# A minibinder against a serralysin C-terminal domain

The target was a peptidase M10 serralysin C-terminal domain-containing protein from Cyanobacteriota, possibly a single domain of it. Its site was a β-strand with exposed hydrophobic side chains, bordered by glycine-rich loops and acidic residues. All structures and binding outcomes here were computed, not measured.

Target sequence: MGGGGNDLMIGGRGEDVLVGGKGADQFRFRKRDRRGEPKTDTVIDFQPEQGDQIEINGASSFVGSAGFSGRAGEVQATIWMIQGVTLAVDDDGDRQPDGLIELPGLGEFRQGWITF

Starting binder, 66 residues: MEFEEDGYRFRVERDDRGNVVLVVYRRGDRTRPINIYLRPSVWEDWLRENSPRETAVKWMRIVEAR

Predicted structure:
């Protein structure tokens, strides 16, 4: 039982940095927090092996490293080798990111690590 | 509580869920602050570190390198 570490963290408006610590954490990013200009949030210690997950409200599919197709709600991942992963979400289907989530130190991103 | 380290100004706040929020301003602040949200257990570990202010600066350097 991972009492203090199995919790929900919610990014707010503005550029936010989340440090969740040990345990299975859920990092929720709400669509209403992405209105206006695109913003970048960061989860410093994303640990999918401990059950951490990214939740992107308003999105509907993960397209991996493929480019945006023009359908609203797509999330793509760019893998920067040692530096980490960038998730980009296209809320309105214009093929431009409406929000970015940085996951430093991560070498891959799998579909099982994201929910909507 | 407030402190300055390596050109950053930190203000410590708490939210309604008990998380600690480090509100961070850069030197010559022309932008909005960046909020670093710490779970209570992370905050407790941070307080027990040898150099907690250097760790906070390290988090900001990670953010700014992206």
């Amino acid at each position: 039982m991972g009492g203090g570490g199995n919790d929900l963290m919610i990014g707010g408006r503005g550029e936010d940095v989340l440090v969740g610590g040990k345990g299975a954490d859920q990092f929720r990013f709400r669509k209403r927090d992405r209105r206006g200009e695109p913003k970048t949030d960061t989860v410093i210690d994303f640990q999918p092996e401990q059950g951490d997950q990214i939740e992107i409200n308003g999105a509907s599919s993960f397209v991996g490293s493929a480019g945006f197709s023009g359908r609203a709600g797509e999330v793509q991942a760019t893998i920067w080798m040692i530096q980490g992963v960038t998730l980009a979400v296209d809320d309105d289907g214009d093929r431009q990111p409406d929000g970015l989530i940085e996951l430093p130190g991560l070498g891959e991103f799998r579909q099982g690590w994201i929910t909507f | 509580m407030e402190f300055e380290e390596d050109g950053y100004r930190f203000r410590v706040e708490r939210d309604d869920r008990g998380n600690v929020v480090l509100v961070v301003y850069r030197r010559g602040d022309r932008t909005r602050p960046i909020n670093i949200y710490l779970r209570p257990s992370v905050w407790e570990d941070w307080l027990r570190e040898n150099s907690p202010r250097e760790t906070a600066v390290k988090w900001m350097r990670i953010v700014e390198a992206r």

Initially, the binder's fourth strand paired with the target through backbone hydrogen bonds, from Asn35 and Tyr37 to target Val17 and Val19. Two binder helices lay over the same valines. Each step was compared with the reference, the best design up to that point.

## The paired strand and its flanks

In step 1, V20L/I36V/L38I gave a poorer predicted binder. Binder Ile36 and Leu38 had rested on target Val17 and Val19, while binder Val20 had no persistent contact. The variant could not be placed reliably, leaving the cause unresolved.

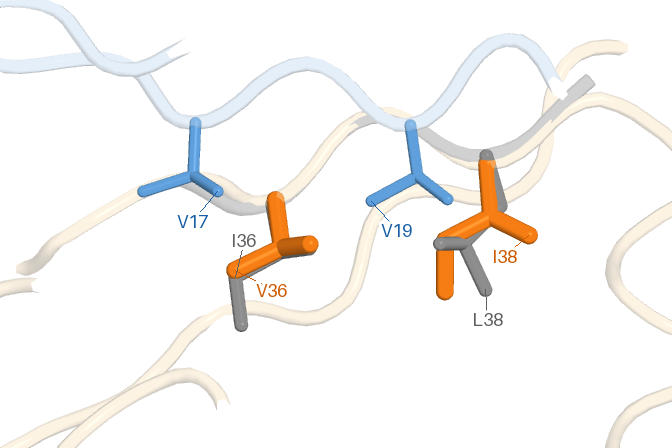
I36V/L38I near target Val17 and Val19, with old side chains gray, new ones orange and target residues blue. Each close-up shows one of several predicted models, with close polar atoms joined by dashes; the text goes by what most predictions agree on, which may be fewer bonds.

Predicted affinity decreased sharply with I36K/V63M/R66K in step 2, and the binding mode became uncertain. Binder Ile36 and Val63 had both covered target Val17, a hydrophobic surface ill suited to lysine. Binder Arg66 had formed a salt bridge with target Glu15 and a hydrogen bond to target Thr42, which lysine might not reproduce.

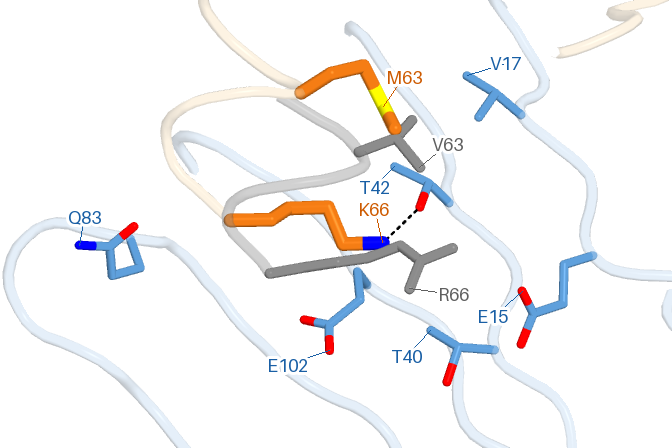
R66K/V63M with target Glu15, Val17, Thr42 and Glu102.

Step 3, I36L alone, decreased predicted affinity and yielded no dependable pose. Leucine matches isoleucine in size but lacks its β-branch, which may have mattered for holding the strand extended against target Val17.

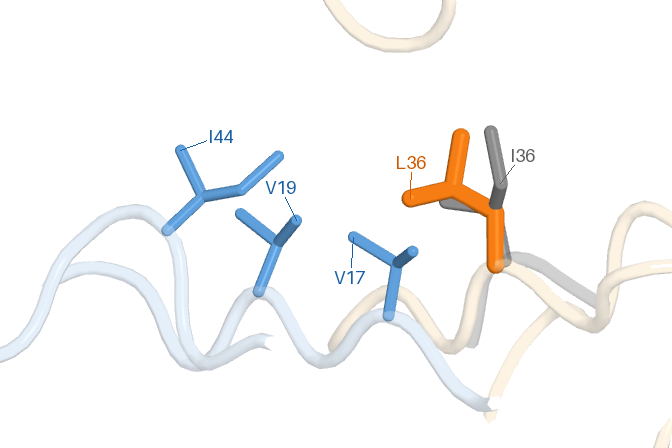
I36L beside target Val17, Val19 and Ile44.

R30E left predicted affinity essentially unchanged in step 4. Neither side chain at this binder loop position engaged the target consistently, so its charge appeared to matter little.

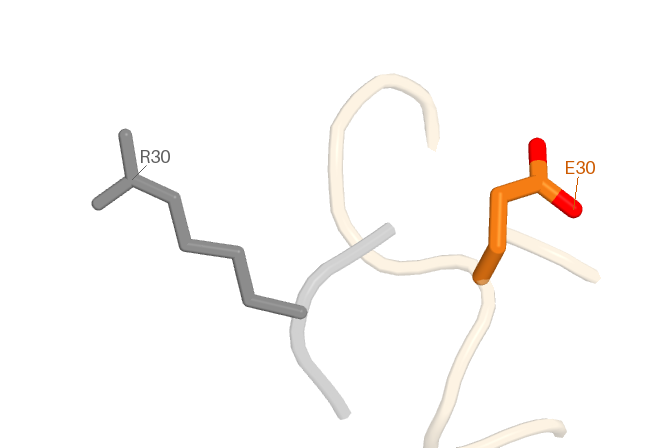
R30E, with the old binder laid onto the new pose and no target residue close enough to draw.

Step 5 introduced N35K/I36Y/R66H, a much poorer predicted binder with no reliable placement. Binder Asn35 had paired through its backbone, which lysine could also do. Crowding of target Val17 by tyrosine, or histidine's shorter reach toward target Glu15, might explain the loss.

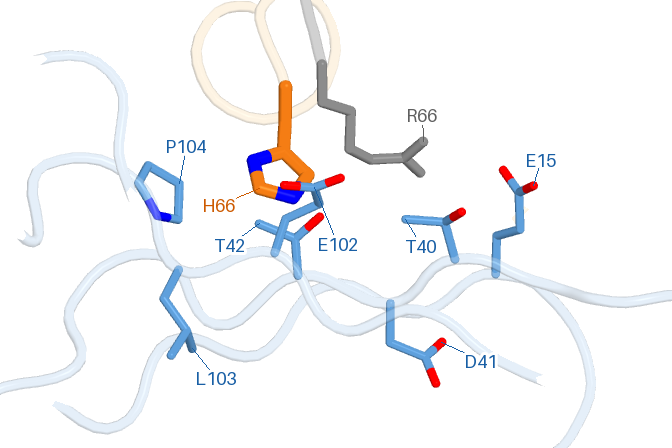
R66H near target Glu15, Thr42 and Glu102, with the variant laid onto the earlier design's pose.

With R39W in step 6, predicted affinity decreased. Binder Arg39 had lain against target Met9 and Gly20 and formed a salt bridge with target Asp7. The new pose was uncertain, but a bulky, neutral ring could not have supplied that charge pairing.

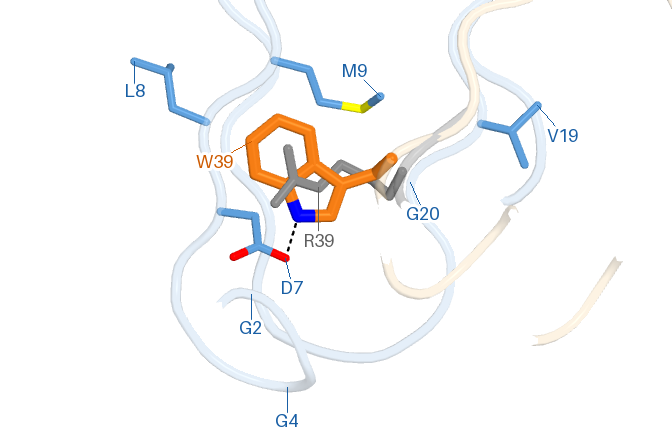
R39W among target Asp7, Met9, Val19 and Gly20.

R17Y/I36M/R66F, step 7, was also a poorer predicted binder, without a well-defined complex. Binder Arg17 had only grazed target Ile10. Losing the β-branch at binder position 36 or the charge at 66 seemed likelier causes, though neither was separated.

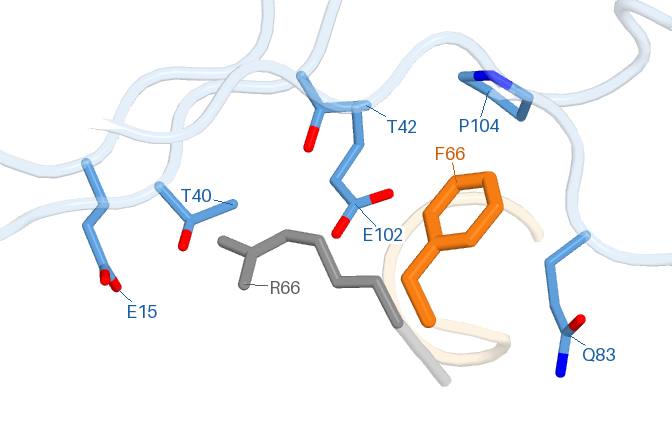
R66F near target Glu15, Thr40, Thr42 and Glu102.

In step 8, N35Y/I36L/V42L lowered predicted affinity and left the pose unresolved. Binder Val42, in the first helix, had sat against target Val19 and Gly20, where leucine might fit less well. However, I36L had been unfavorable alone and could account for the result.

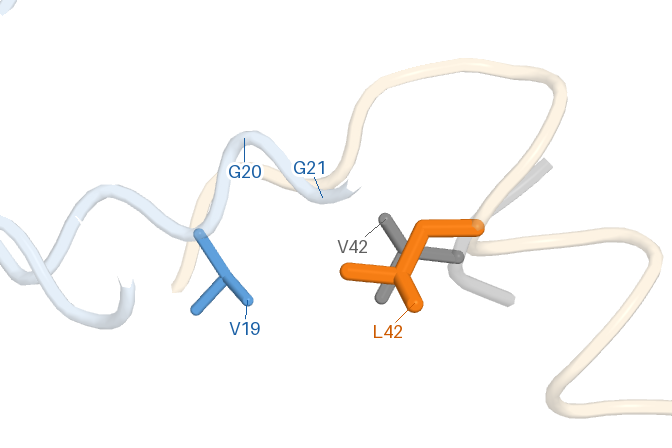
V42L beside target Val19, Gly20 and Gly21.

## Binder loops and the hydrophobic patch

R30G, in step 9, produced a much better predicted binder and became the reference. Like arginine, the glycine made no sustained target contact. Elsewhere, binder Asn35 gained hydrogen bonds to target Asp16 and the Glu15 backbone, and binder Arg17 met target Leu8. Binder Ile36 loosened against target Val17, and binder Ile62 left target Ile44 and Pro104. Since glutamate had made little difference here, glycine's backbone freedom probably mattered more than removing a positive charge, perhaps letting the neighboring strand settle differently.

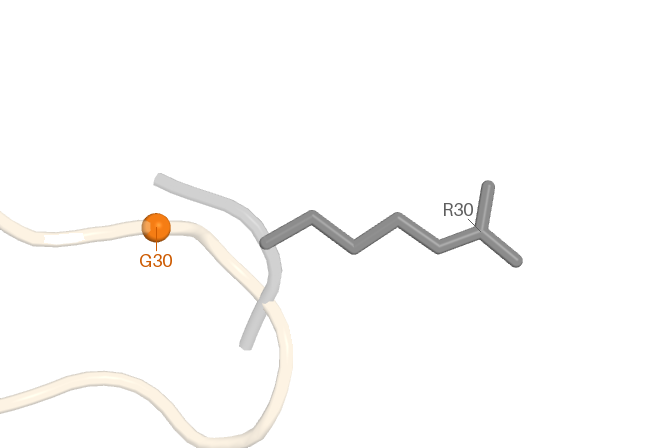
R30G, with no target residue close enough to draw.

Predicted affinity decreased steeply in step 10, with I36V/L38I/E49G, and no trustworthy pose emerged. The strand edits altered the side chains facing target Val17 and Val19. Binder Glu49 had no stable target contact, but glycine there may have weakened the first helix.

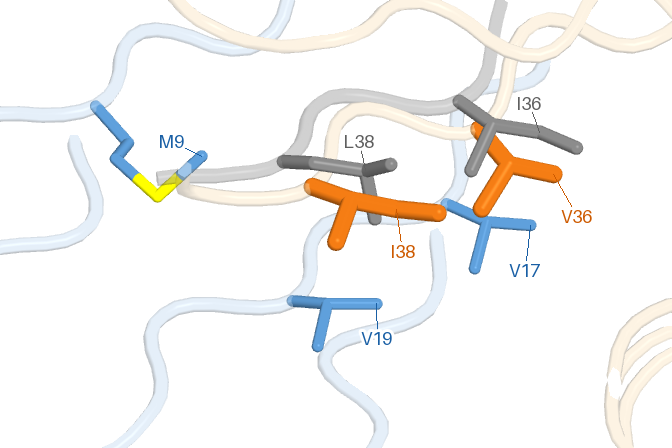
L38I/I36V with target Met9, Val17 and Val19.

Step 11, G18R/I36V/L38I, increased predicted affinity and supplied the next reference. Binder Val36 packed against target Val17, which isoleucine had only brushed, and binder Ile38 kept the contact with target Val19. Binder Arg39 gained a salt bridge to target Asp25 and binder Val20 reached target Met9, while binder Arg17 lost its contacts. The new binder Arg18 lay near target Arg30, a potentially repulsive pairing. The same strand edits had accompanied losses in steps 1 and 10, so their effect apparently depended on context, and no single edit could be credited.

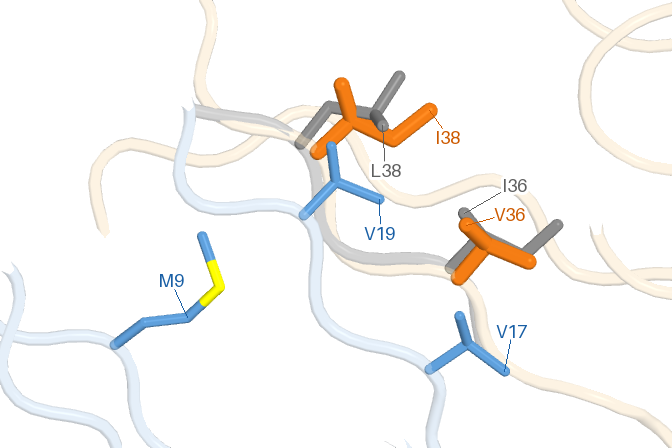
L38I/I36V against target Met9, Val17 and Val19.

## The helices and neighboring positions

E64L made a far poorer predicted binder in step 12. Neither residue at this position in the binder's second helix had a lasting target contact, so the contacts did not explain the loss.

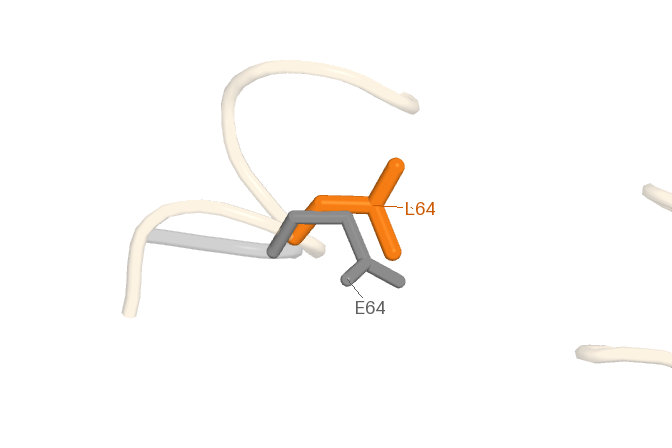
E64L, with no target residue near enough to show.

In step 13, R18Y/I62T/V63L greatly decreased predicted affinity, and the variant had no convincing placement. Removing the like-charge pairing with target Arg30 thus brought no net benefit. Binder Ile62 was already off the interface, but binder Val63 had covered target Val17. Leucine may have disturbed that fit, or threonine the helix.

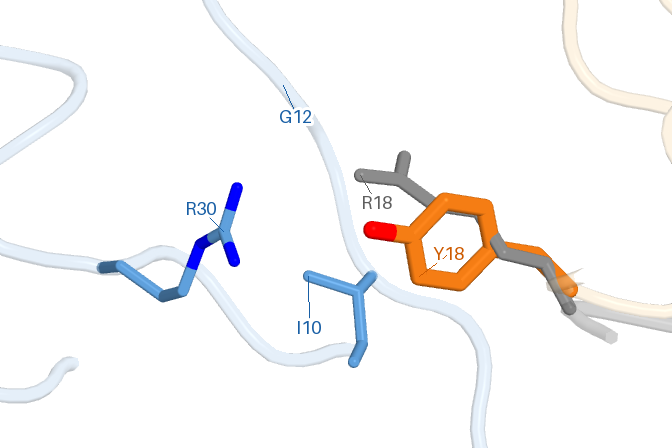
R18Y near target Ile10, Gly12 and Arg30.

D6E/P40L/W46Y gave a better predicted binder in step 14 and was carried forward as the reference. None of these binder positions held a target contact before or after. Binder Arg39 gained a hydrogen bond to the backbone of target Gly20, while binder Val20 lost target Met9. Replacing the adjacent proline might have repositioned Arg39, but that edit was not tested alone.

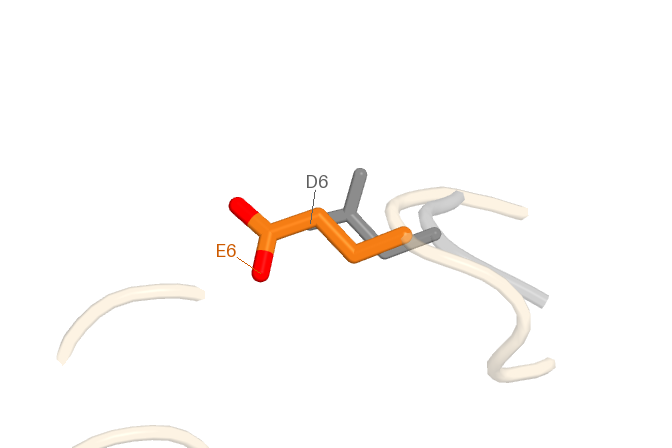
D6E, with no target residue close enough to draw.

## The acidic rim and strand center

Step 15, R18E/R39E/V42I, caused a large decrease in predicted affinity. Binder Glu18 lacked the hydrogen bond that Arg18 now made to the backbone of target Ile10. Binder Glu39 kept its backbone pairing with target Val19, but lost the Asp25 salt bridge and the Gly20 hydrogen bond, and sat near the similarly charged target Asp7. Binder Ile42 retained target Val19 and added Gly21. Charge reversal at this acidic rim was a plausible main cause.

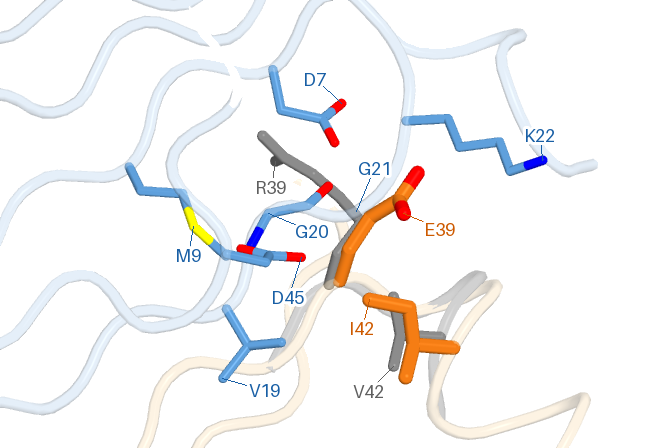
R39E/V42I near target Asp7, Met9, Val19, Gly20 and Gly21.

V36A, in step 16, was a much poorer predicted binder. Valine had packed against target Val17, whereas alanine scarcely reached it. Lost hydrophobic contact and weaker strand preference probably both contributed.

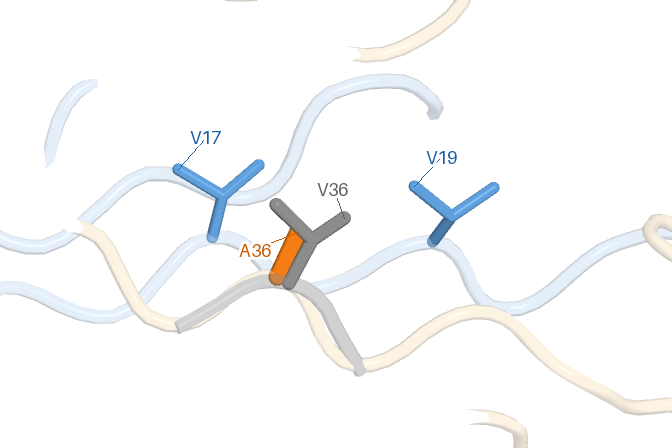
V36A beside target Val17 and Val19.

## What the target wants from a binder

The best design came from step 14. It carried D6E/G18R/R30G/I36V/L38I/P40L/W46Y and was a far better predicted binder than the start, with a confidently modelled interface.

Final binder: MEFEEEGYRFRVERDDRRNVVLVVYRRGDGTRPINVYIRLSVWEDYLRENSPRETAVKWMRIVEAR

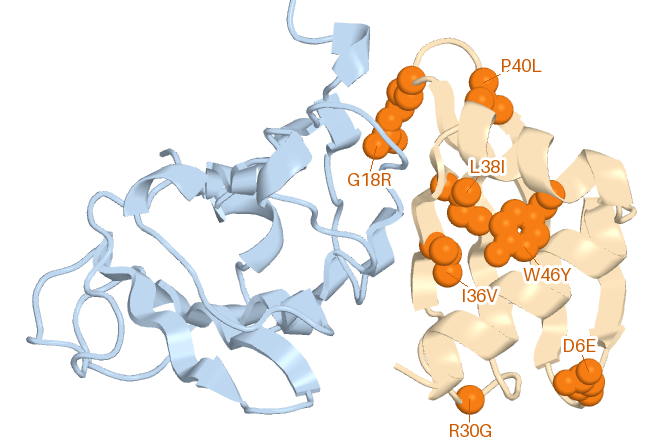
The final complex, with the target pale blue, the binder pale orange and side chains that differ from the start as orange spheres.

The predictions favored a binder strand paired with the target backbone from Glu15 to Val19. Binder Asn35 added polar contacts at one end, and binder Tyr37 lay over target Met9, Asp16 and Leu18. Hydrophobic side chains covered the exposed valines: binder Val36 and Val63 on target Val17, and binder Ile38, Val42 and Trp59 on target Val19. Position 36 fared best with a β-branched hydrophobic residue, and poorly with leucine or alanine.

At the rim, the predictions favored binder Arg39 facing the target's aspartates, and disfavored tryptophan or glutamate there. Binder Arg18 and Arg66 hydrogen-bonded to target Ile10 and Thr42, respectively; their replacements fared poorly, though always alongside other edits. Away from direct contact, glycine was favored at binder position 30, and leucine at 64 was a substitution to avoid.